# Editing a minibinder against a Myxococcus SseB domain protein

The target is the SseB protein N-terminal domain-containing protein from Myxococcus.

Target sequence: MSGDAPKKEAAETIVDRLKRVESVLPPEGQAYHVLEAQNDAGERAGLWMTGPKGGIPVFQSREAATEALRFVPSPQALGYDAAAVRWAVHSLSSDEFRNLFLNPGLTLFVVHSMNDSGIEAQPL

Starting binder: LRKFKIKEEELDPENFEVAAFEDEKGRKRAVIYGLVEGEDENGNEAEFWVIVEAGEDEVELYVTGITIGEVEIPEDKIEKLKERVREEYRKAYQ

A model of the two together, with the target as the first chain:
Amino acid sequence: MSGDAPKKEAAETIVDRLKRVESVLPPEGQAYHVLEAQNDAGERAGLWMTGPKGGIPVFQSREAATEALRFVPSPQALGYDAAAVRWAVHSLSSDEFRNLFLNPGLTLFVVHSMNDSGIEAQPL
Amino acid sequence: LRKFKIKEEELDPENFEVAAFEDEKGRKRAVIYGLVEGEDENGNEAEFWVIVEAGEDEVELYVTGITIGEVEIPEDKIEKLKERVREEYRKAYQ
Repeated sequence: MSGDAPKKEAAETIVDRLKRVESVLPPEGQAYHVLEAQNDAGERAGLWMTGPKGGIPVFQSREAATEALRFVPSPQALGYDAAAVRWAVHSLSSDEFRNLFLNPGLTLFVVHSMNDSGIEAQPL
Repeated sequence: LRKFKIKEEELDPENFEVAAFEDEKGRKRAVIYGLVEGEDENGNEAEFWVIVEAGEDEVELYVTGITIGEVEIPEDKIEKLKERVREEYRKAYQ
């Protein structure tokens, strides 16, 4: 009989996320935006830009996300699959946002500034 | 996007974990959740959390994993999971 400890620890994290999800939703009519990988044909590769500890940067405007493209390393420089050749901005639907936020292995970070000197961001 | 089918035998509500909690607004909630495997058209496997949450008058189902793609769960399995979380809500609060 296999043990269940690691998955049970994740279950408590899911409860914490469920308690907070409505308080972190974007205001009505707005969305968070992410950087999503595309392949050579410009098709979505289904991969969000993710930092080394599972942090996903999210942006409060398409303009902020677009500007961030000038400062982020390419997918290949970050070790993503060869099929992932560039980042593009993707606006999250409410369902997509909830699904990302509820994943206990991920942390969404709202980016307030990004420049050559570093990143100012806060976790959701 | 990649398309995943969740393995139906892993969607038995009896295998899901159960919790009851109050959200930040004091509303009573019940949830069942399980980590399940999905398989794409090439046989590649991935893990997804299936999370089903009930409140007084609503039930919602979420599926989340490391890959963003189309995830298929048969409707009859969704209905059974929703029925189970409603039962757990009633057991916790009624």

All structures and outcomes here are computed predictions rather than measurements, and real binding may differ.

## Round 1: D23Y, E24Y, G65Y

Problem: Do D23Y, E24Y and G65Y make this a better predicted binder?

Solution: No, a worse one. Binder Y23 meets target K19, while Y24 trades target K19 and R20 for E22. Binder loop positions 64 and 65 lose backbone-mediated hydrogen bonds to target N99 and N103, suggesting that tyrosine fits this loop poorly.

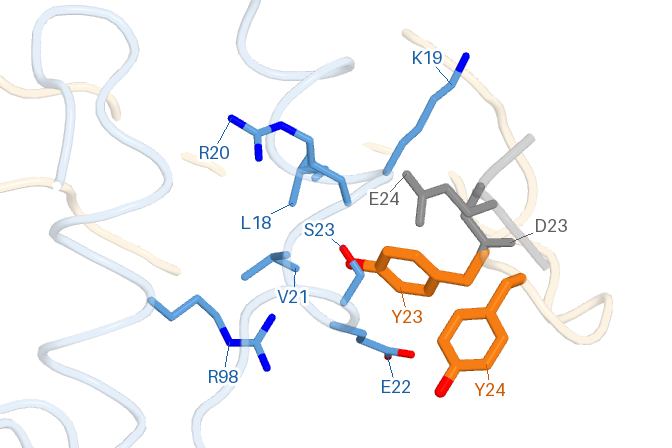
D23Y and E24Y near target K19, R20 and E22, with old side chains gray, new ones orange and target residues blue. Dashes in these pictures mark polar contacts in a single prediction; the text counts only contacts that most of the models share.

## Round 2: I68P

Problem: Is the I68P variant predicted to outperform the working design, still the starting sequence, at binding?

Solution: No, they perform alike. Proline keeps the binder loop against target G46 and W48 and adds L47. The rigid ring seems tolerated, but is not adopted.

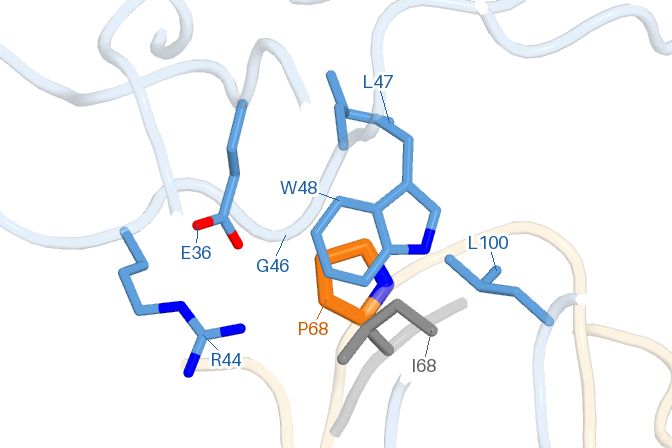
I68P beside target G46, L47 and W48.

## Round 3: E17Q, A19G, L35D

Problem: May I ask whether E17Q, A19G and L35D are bad news for predicted binding?

Solution: Yes, they are. None of these strand positions has much target contact, yet binder G65 loses its hydrogen bond to target N103. Glycine and aspartate are poor strand formers and may unsettle the sheet.

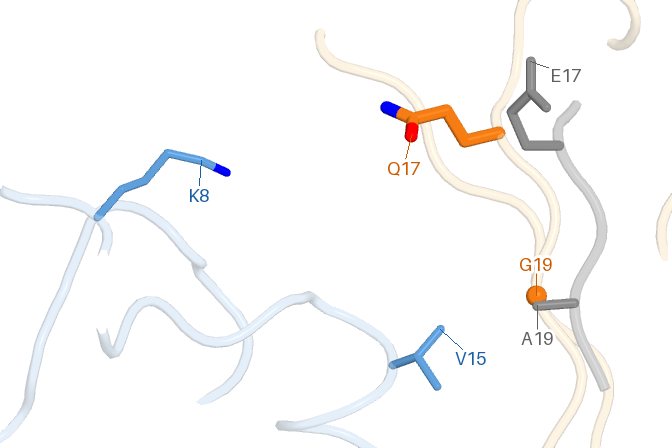
E17Q and A19G with target K8 and V15.

## Round 4: V31W, W49D, I68E

Problem: Are V31W, W49D and I68E expected to make a better binder?

Solution: No, a far worse one. Binder V31 originally touches target L18, W49 covers target A10, I14 and P104, and I68 meets target G46 and W48. The variant cannot be placed reliably, perhaps because two hydrophobic side chains become charged.

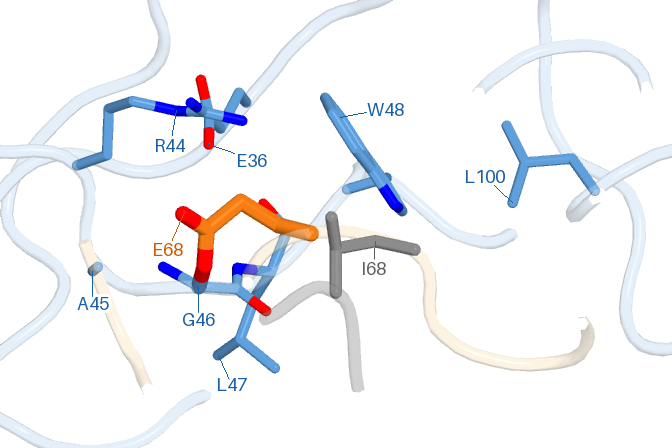
I68E with target E36, G46 and W48.

## Round 5: R27P

Problem: Does the R27P variant outperform the working design in modelled binding?

Solution: No, they are about level, so R27 stays. Its salt bridge to target E22 disappears, while binder Y33 gains a hydrogen bond to the backbone of target K7. The bridge may be dispensable, or its loss offset.

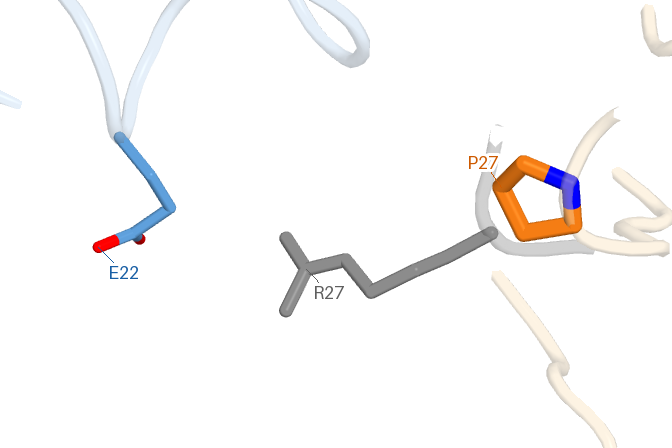
R27P with target E22.

## Round 6: E53W

Problem: If you don't mind my asking, is E53W bad news for predicted binding?

Solution: Yes, it's bad news. Tryptophan rests on target L18, which glutamate only grazes, but the salt bridge to target E22 and binder V63's hydrogen bond to target N99 both vanish. The bulky ring may displace neighboring contacts.

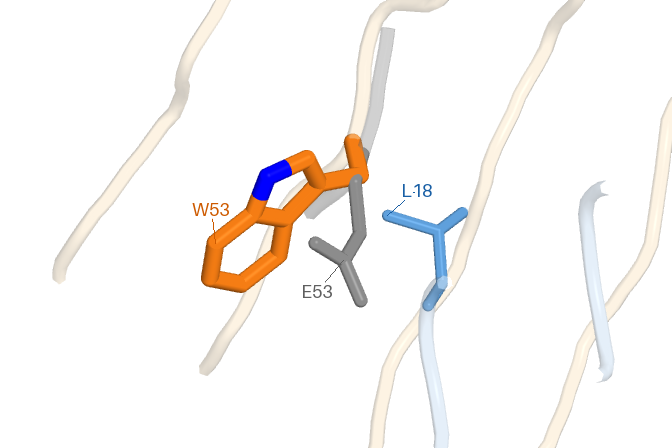
E53W beside target L18.

## Round 7: Y33M

Problem: Does Y33M make this a better predicted binder?

Solution: Yes, it does, and it enters the working design. Methionine keeps tyrosine's contacts with target A11 and I14 and adds V15, while binder E17 reaches target A11. A flexible, nonpolar chain probably follows this hydrophobic helix face better than a flat ring.

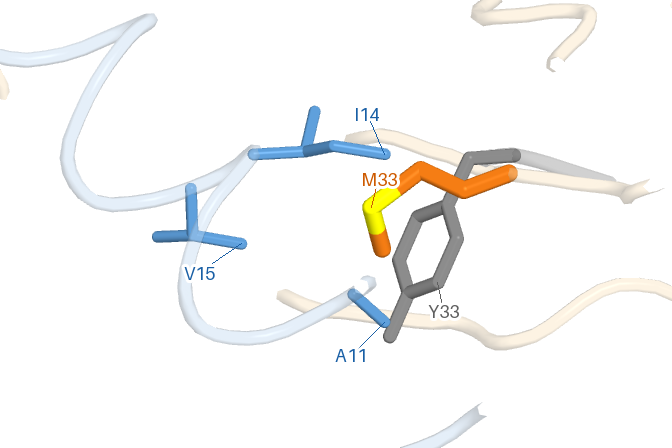
Y33M with target A11, I14 and V15.

## Round 8: M33S, T64Q, I68Y

Problem: Is the M33S, T64Q, I68Y variant expected to outperform the working design at binding?

Solution: No, it underperforms badly. Binder Y68 gains hydrogen bonds to target E36 and L47, but Q64 loses target L102 and S33 only brushes target I14. Small, polar serine plausibly leaves the helix face uncovered.

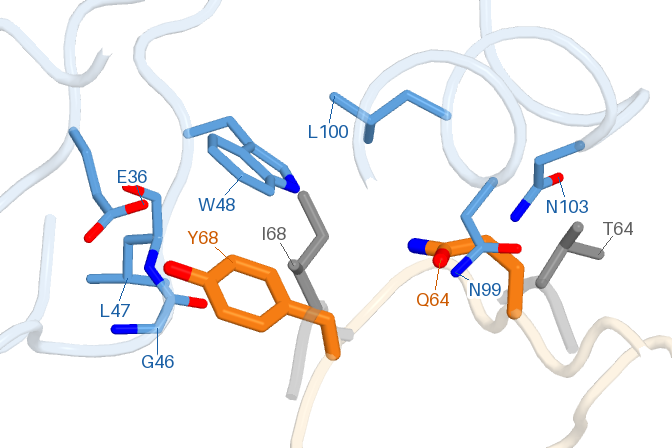
I68Y and T64Q with target E36, W48, N99 and N103.

## Round 9: W49L, Y62L, I66S

Problem: Might I ask whether W49L, Y62L and I66S are bad news for modelled binding?

Solution: Yes, very bad news. The binder shifts: its L49 retains target I14 but loses A10 and P104, and its residue 62 now scarcely reaches target L102. Leucine may be too small to replace these aromatic rings.

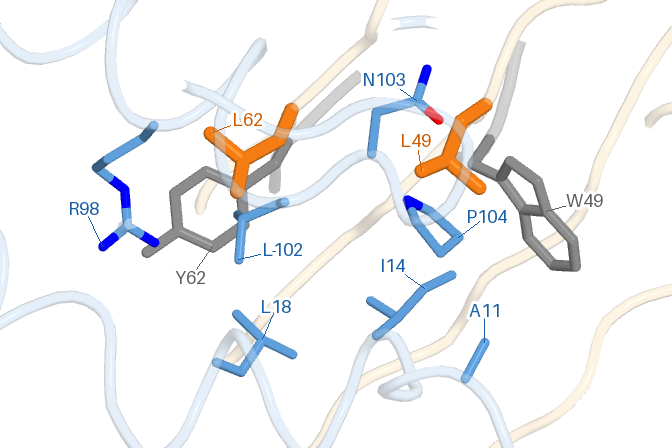
W49L and Y62L with target I14, R98, L102 and P104.

## Round 10: I66L

Problem: Does I66L make a better binder in the prediction?

Solution: No, it's much the same and is set aside. Isoleucine skims target N103, whereas leucine settles against target L106. Binder T64 also gains a hydrogen bond to target N103, without evident benefit.

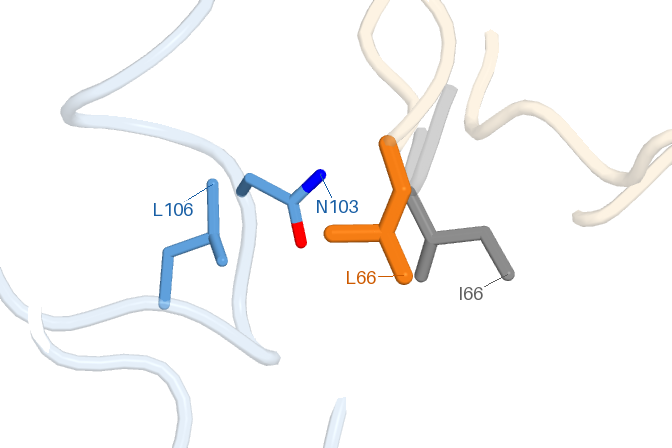
I66L with target N103 and L106.

## Round 11: E60N, G65L, I68P

Problem: Does the E60N, G65L, I68P variant outperform the working design in computed binding?

Solution: Yes, it outperforms, and all three edits are kept. Binder L65 preserves glycine's hydrogen bond to target N103, adds a backbone bond to N99 and lies against E96 and N99. Binder residue 68 extends its contact from target W48 to E36, G46 and L47, while binder N60 has no steady partner. Since I68P alone is neutral earlier, G65L is a plausible contributor, though untested by itself.

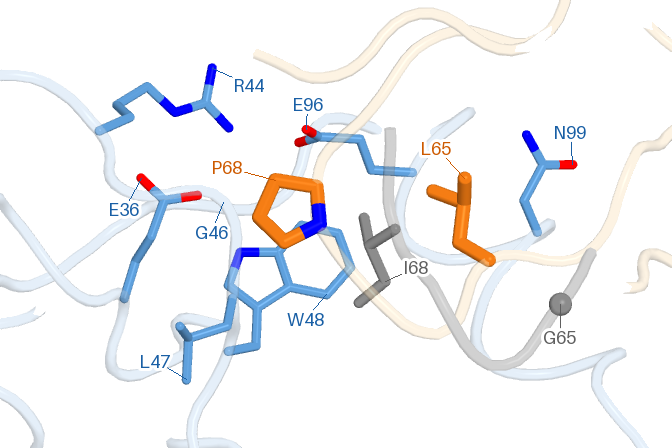
I68P and G65L with target E36, W48, E96 and N99.

## Round 12: E17Y, D23Y, W49V

Problem: May I ask if E17Y, D23Y and W49V spell bad news for predicted binding?

Solution: Yes, the decline is large. Binder Y23 gains packing against target L18 and K19, but binder positions 17 and 33 lose target A11. Like leucine, valine at binder position 49 keeps only target I14, again suggesting that tryptophan's breadth matters.

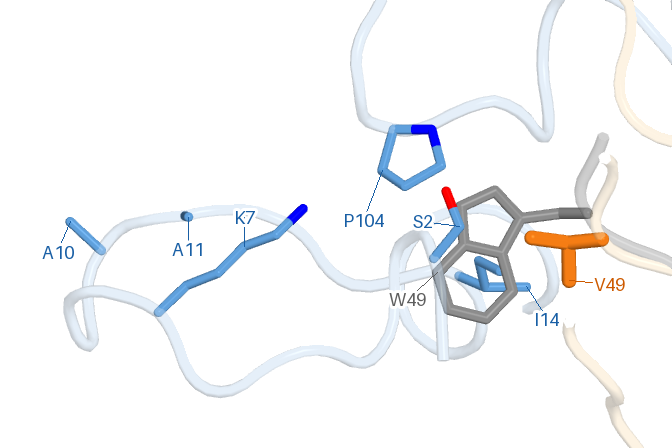
W49V with target A10, I14 and P104.

## Round 13: F21L, M33W, I51Y

Problem: Do F21L, M33W and I51Y yield a better predicted binder?

Solution: No, a much worse one. Binder Y51 adds a hydrogen bond to the backbone of target L102, but L21 loses target V15 and L18, and W33 also loses target V15. Poorer helix coverage may outweigh the new bond.

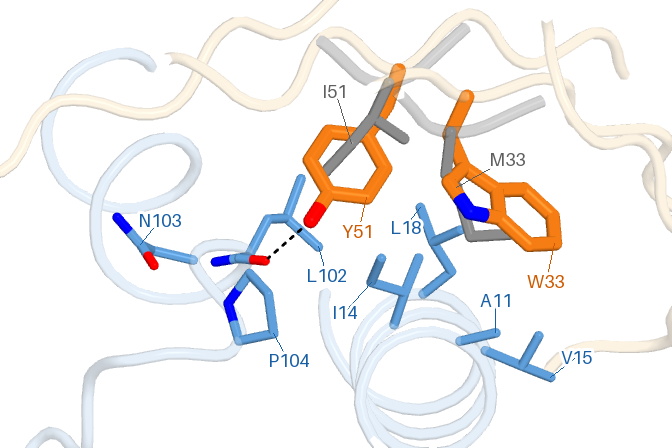
I51Y and M33W with target I14, V15, L18 and L102.

## Round 14: L1W, F21Y, T64S

Problem: Is the L1W, F21Y, T64S variant predicted to bind better than the working design?

Solution: No, it underperforms. Binder Y21 and S64 keep their predecessors' partners, and W1 adds a backbone bond to target R44. Binder E24 loses a hydrogen bond to target S23, but the contacts offer no clear explanation.

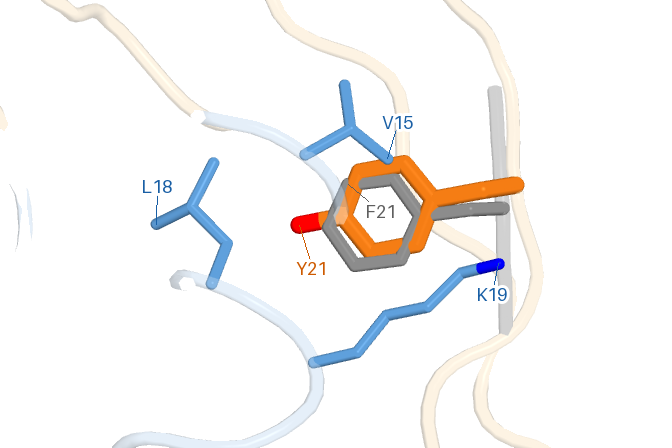
F21Y with target V15, L18 and K19.

## Round 15: E24T, T64N, P68M

Problem: Would you mind telling me whether E24T, T64N and P68M are bad news for computed binding?

Solution: Yes, very bad news. Binder residue 24 loses target R20 and S23, and M68 only grazes target G46 and L47, giving up E36 and W48. Packing on target A10 and A11 also fades, suggesting that the loop changes loosen the wider interface.

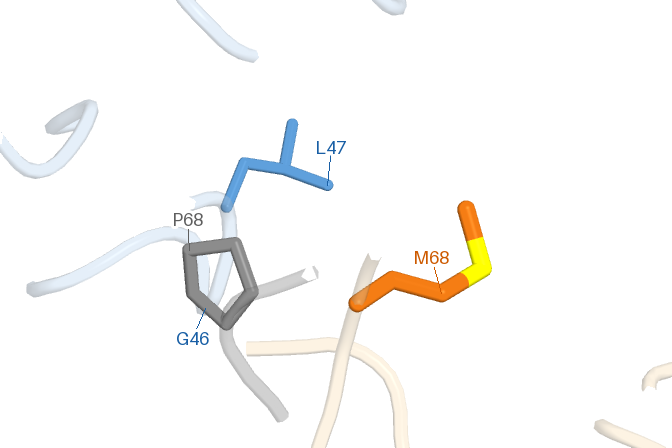
P68M near target G46 and L47, with the old binder overlaid on the new pose.

## Round 16: I66L, G69A, D76E

Problem: Do I66L, G69A and D76E make this a better predicted binder?

Solution: Yes, they do, and all join the working design. Binder residue 66 trades packing on target L106 for light touches across W48, I56, L100, N103 and L106, and binder T64 regains target L102. Binder A69 and E76 make no lasting target contact, and I66L alone is neutral earlier, so the cause is unclear.

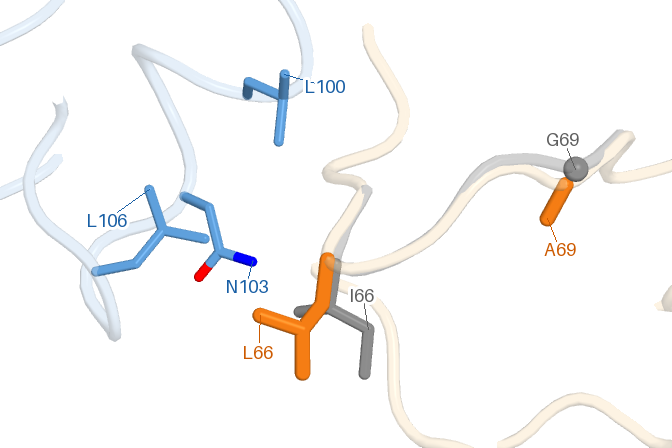
I66L and G69A with target L100, N103 and L106.

## Round 17: E24S, T64I, L65F

Problem: Does the E24S, T64I, L65F variant outperform the working design in predicted binding?

Solution: No, it falls far behind. Binder F65 keeps the hydrogen bond to target N103 but loses leucine's packing on W48 and N99 and its backbone bond to N99. Binder I64 loses target L102. As with tyrosine, an aromatic ring may fit position 65 poorly.

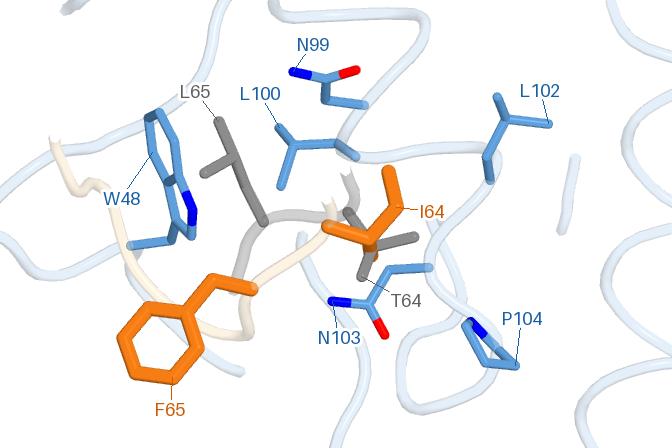
T64I and L65F with target W48, N99, L102 and N103.

## The design with Y33M, E60N, G65L, I66L, I68P, G69A and D76E

The best design comes from round 16 and is predicted to bind far better than the start, with a confidently modelled interface.

Final binder: LRKFKIKEEELDPENFEVAAFEDEKGRKRAVIMGLVEGEDENGNEAEFWVIVEAGEDEVNLYVTLLTPAEVEIPEEKIEKLKERVREEYRKAYQ

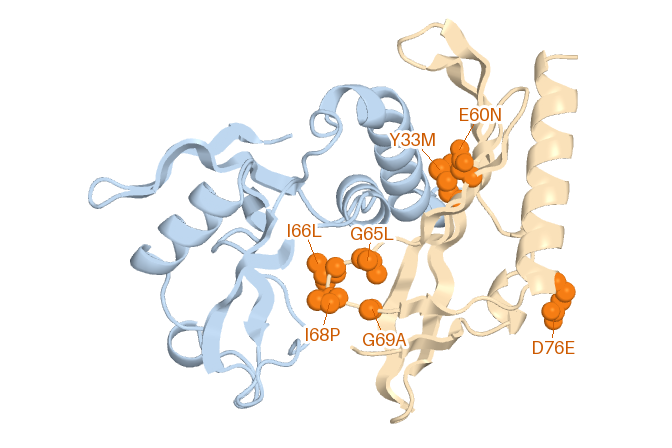
The final complex, target pale blue and binder pale orange, with changed side chains as orange spheres.

## What this target wants

The predictions favor nonpolar coverage of the target helix from A10 to L18, supplied by binder F21, V31, M33, W49 and I51. Flexible methionine at 33 is the only improvement shown in isolation. Broad aromatics appear to suit binder positions 21 and 49, as well as 62, which rests on target R98 and L102.

They also favor backbone hydrogen bonds from binder V63 and L65 to the target's N99 and N103 region, with threonine at 64, leucine at 65 and compact proline at 68, the last against target E36 and G46 to W48.

The predictions discourage shrinking binder W49, putting charges at hydrophobic contacts, and placing aromatics at 65 or tryptophan at 53. All but the last of these warnings are inferred from combined edits.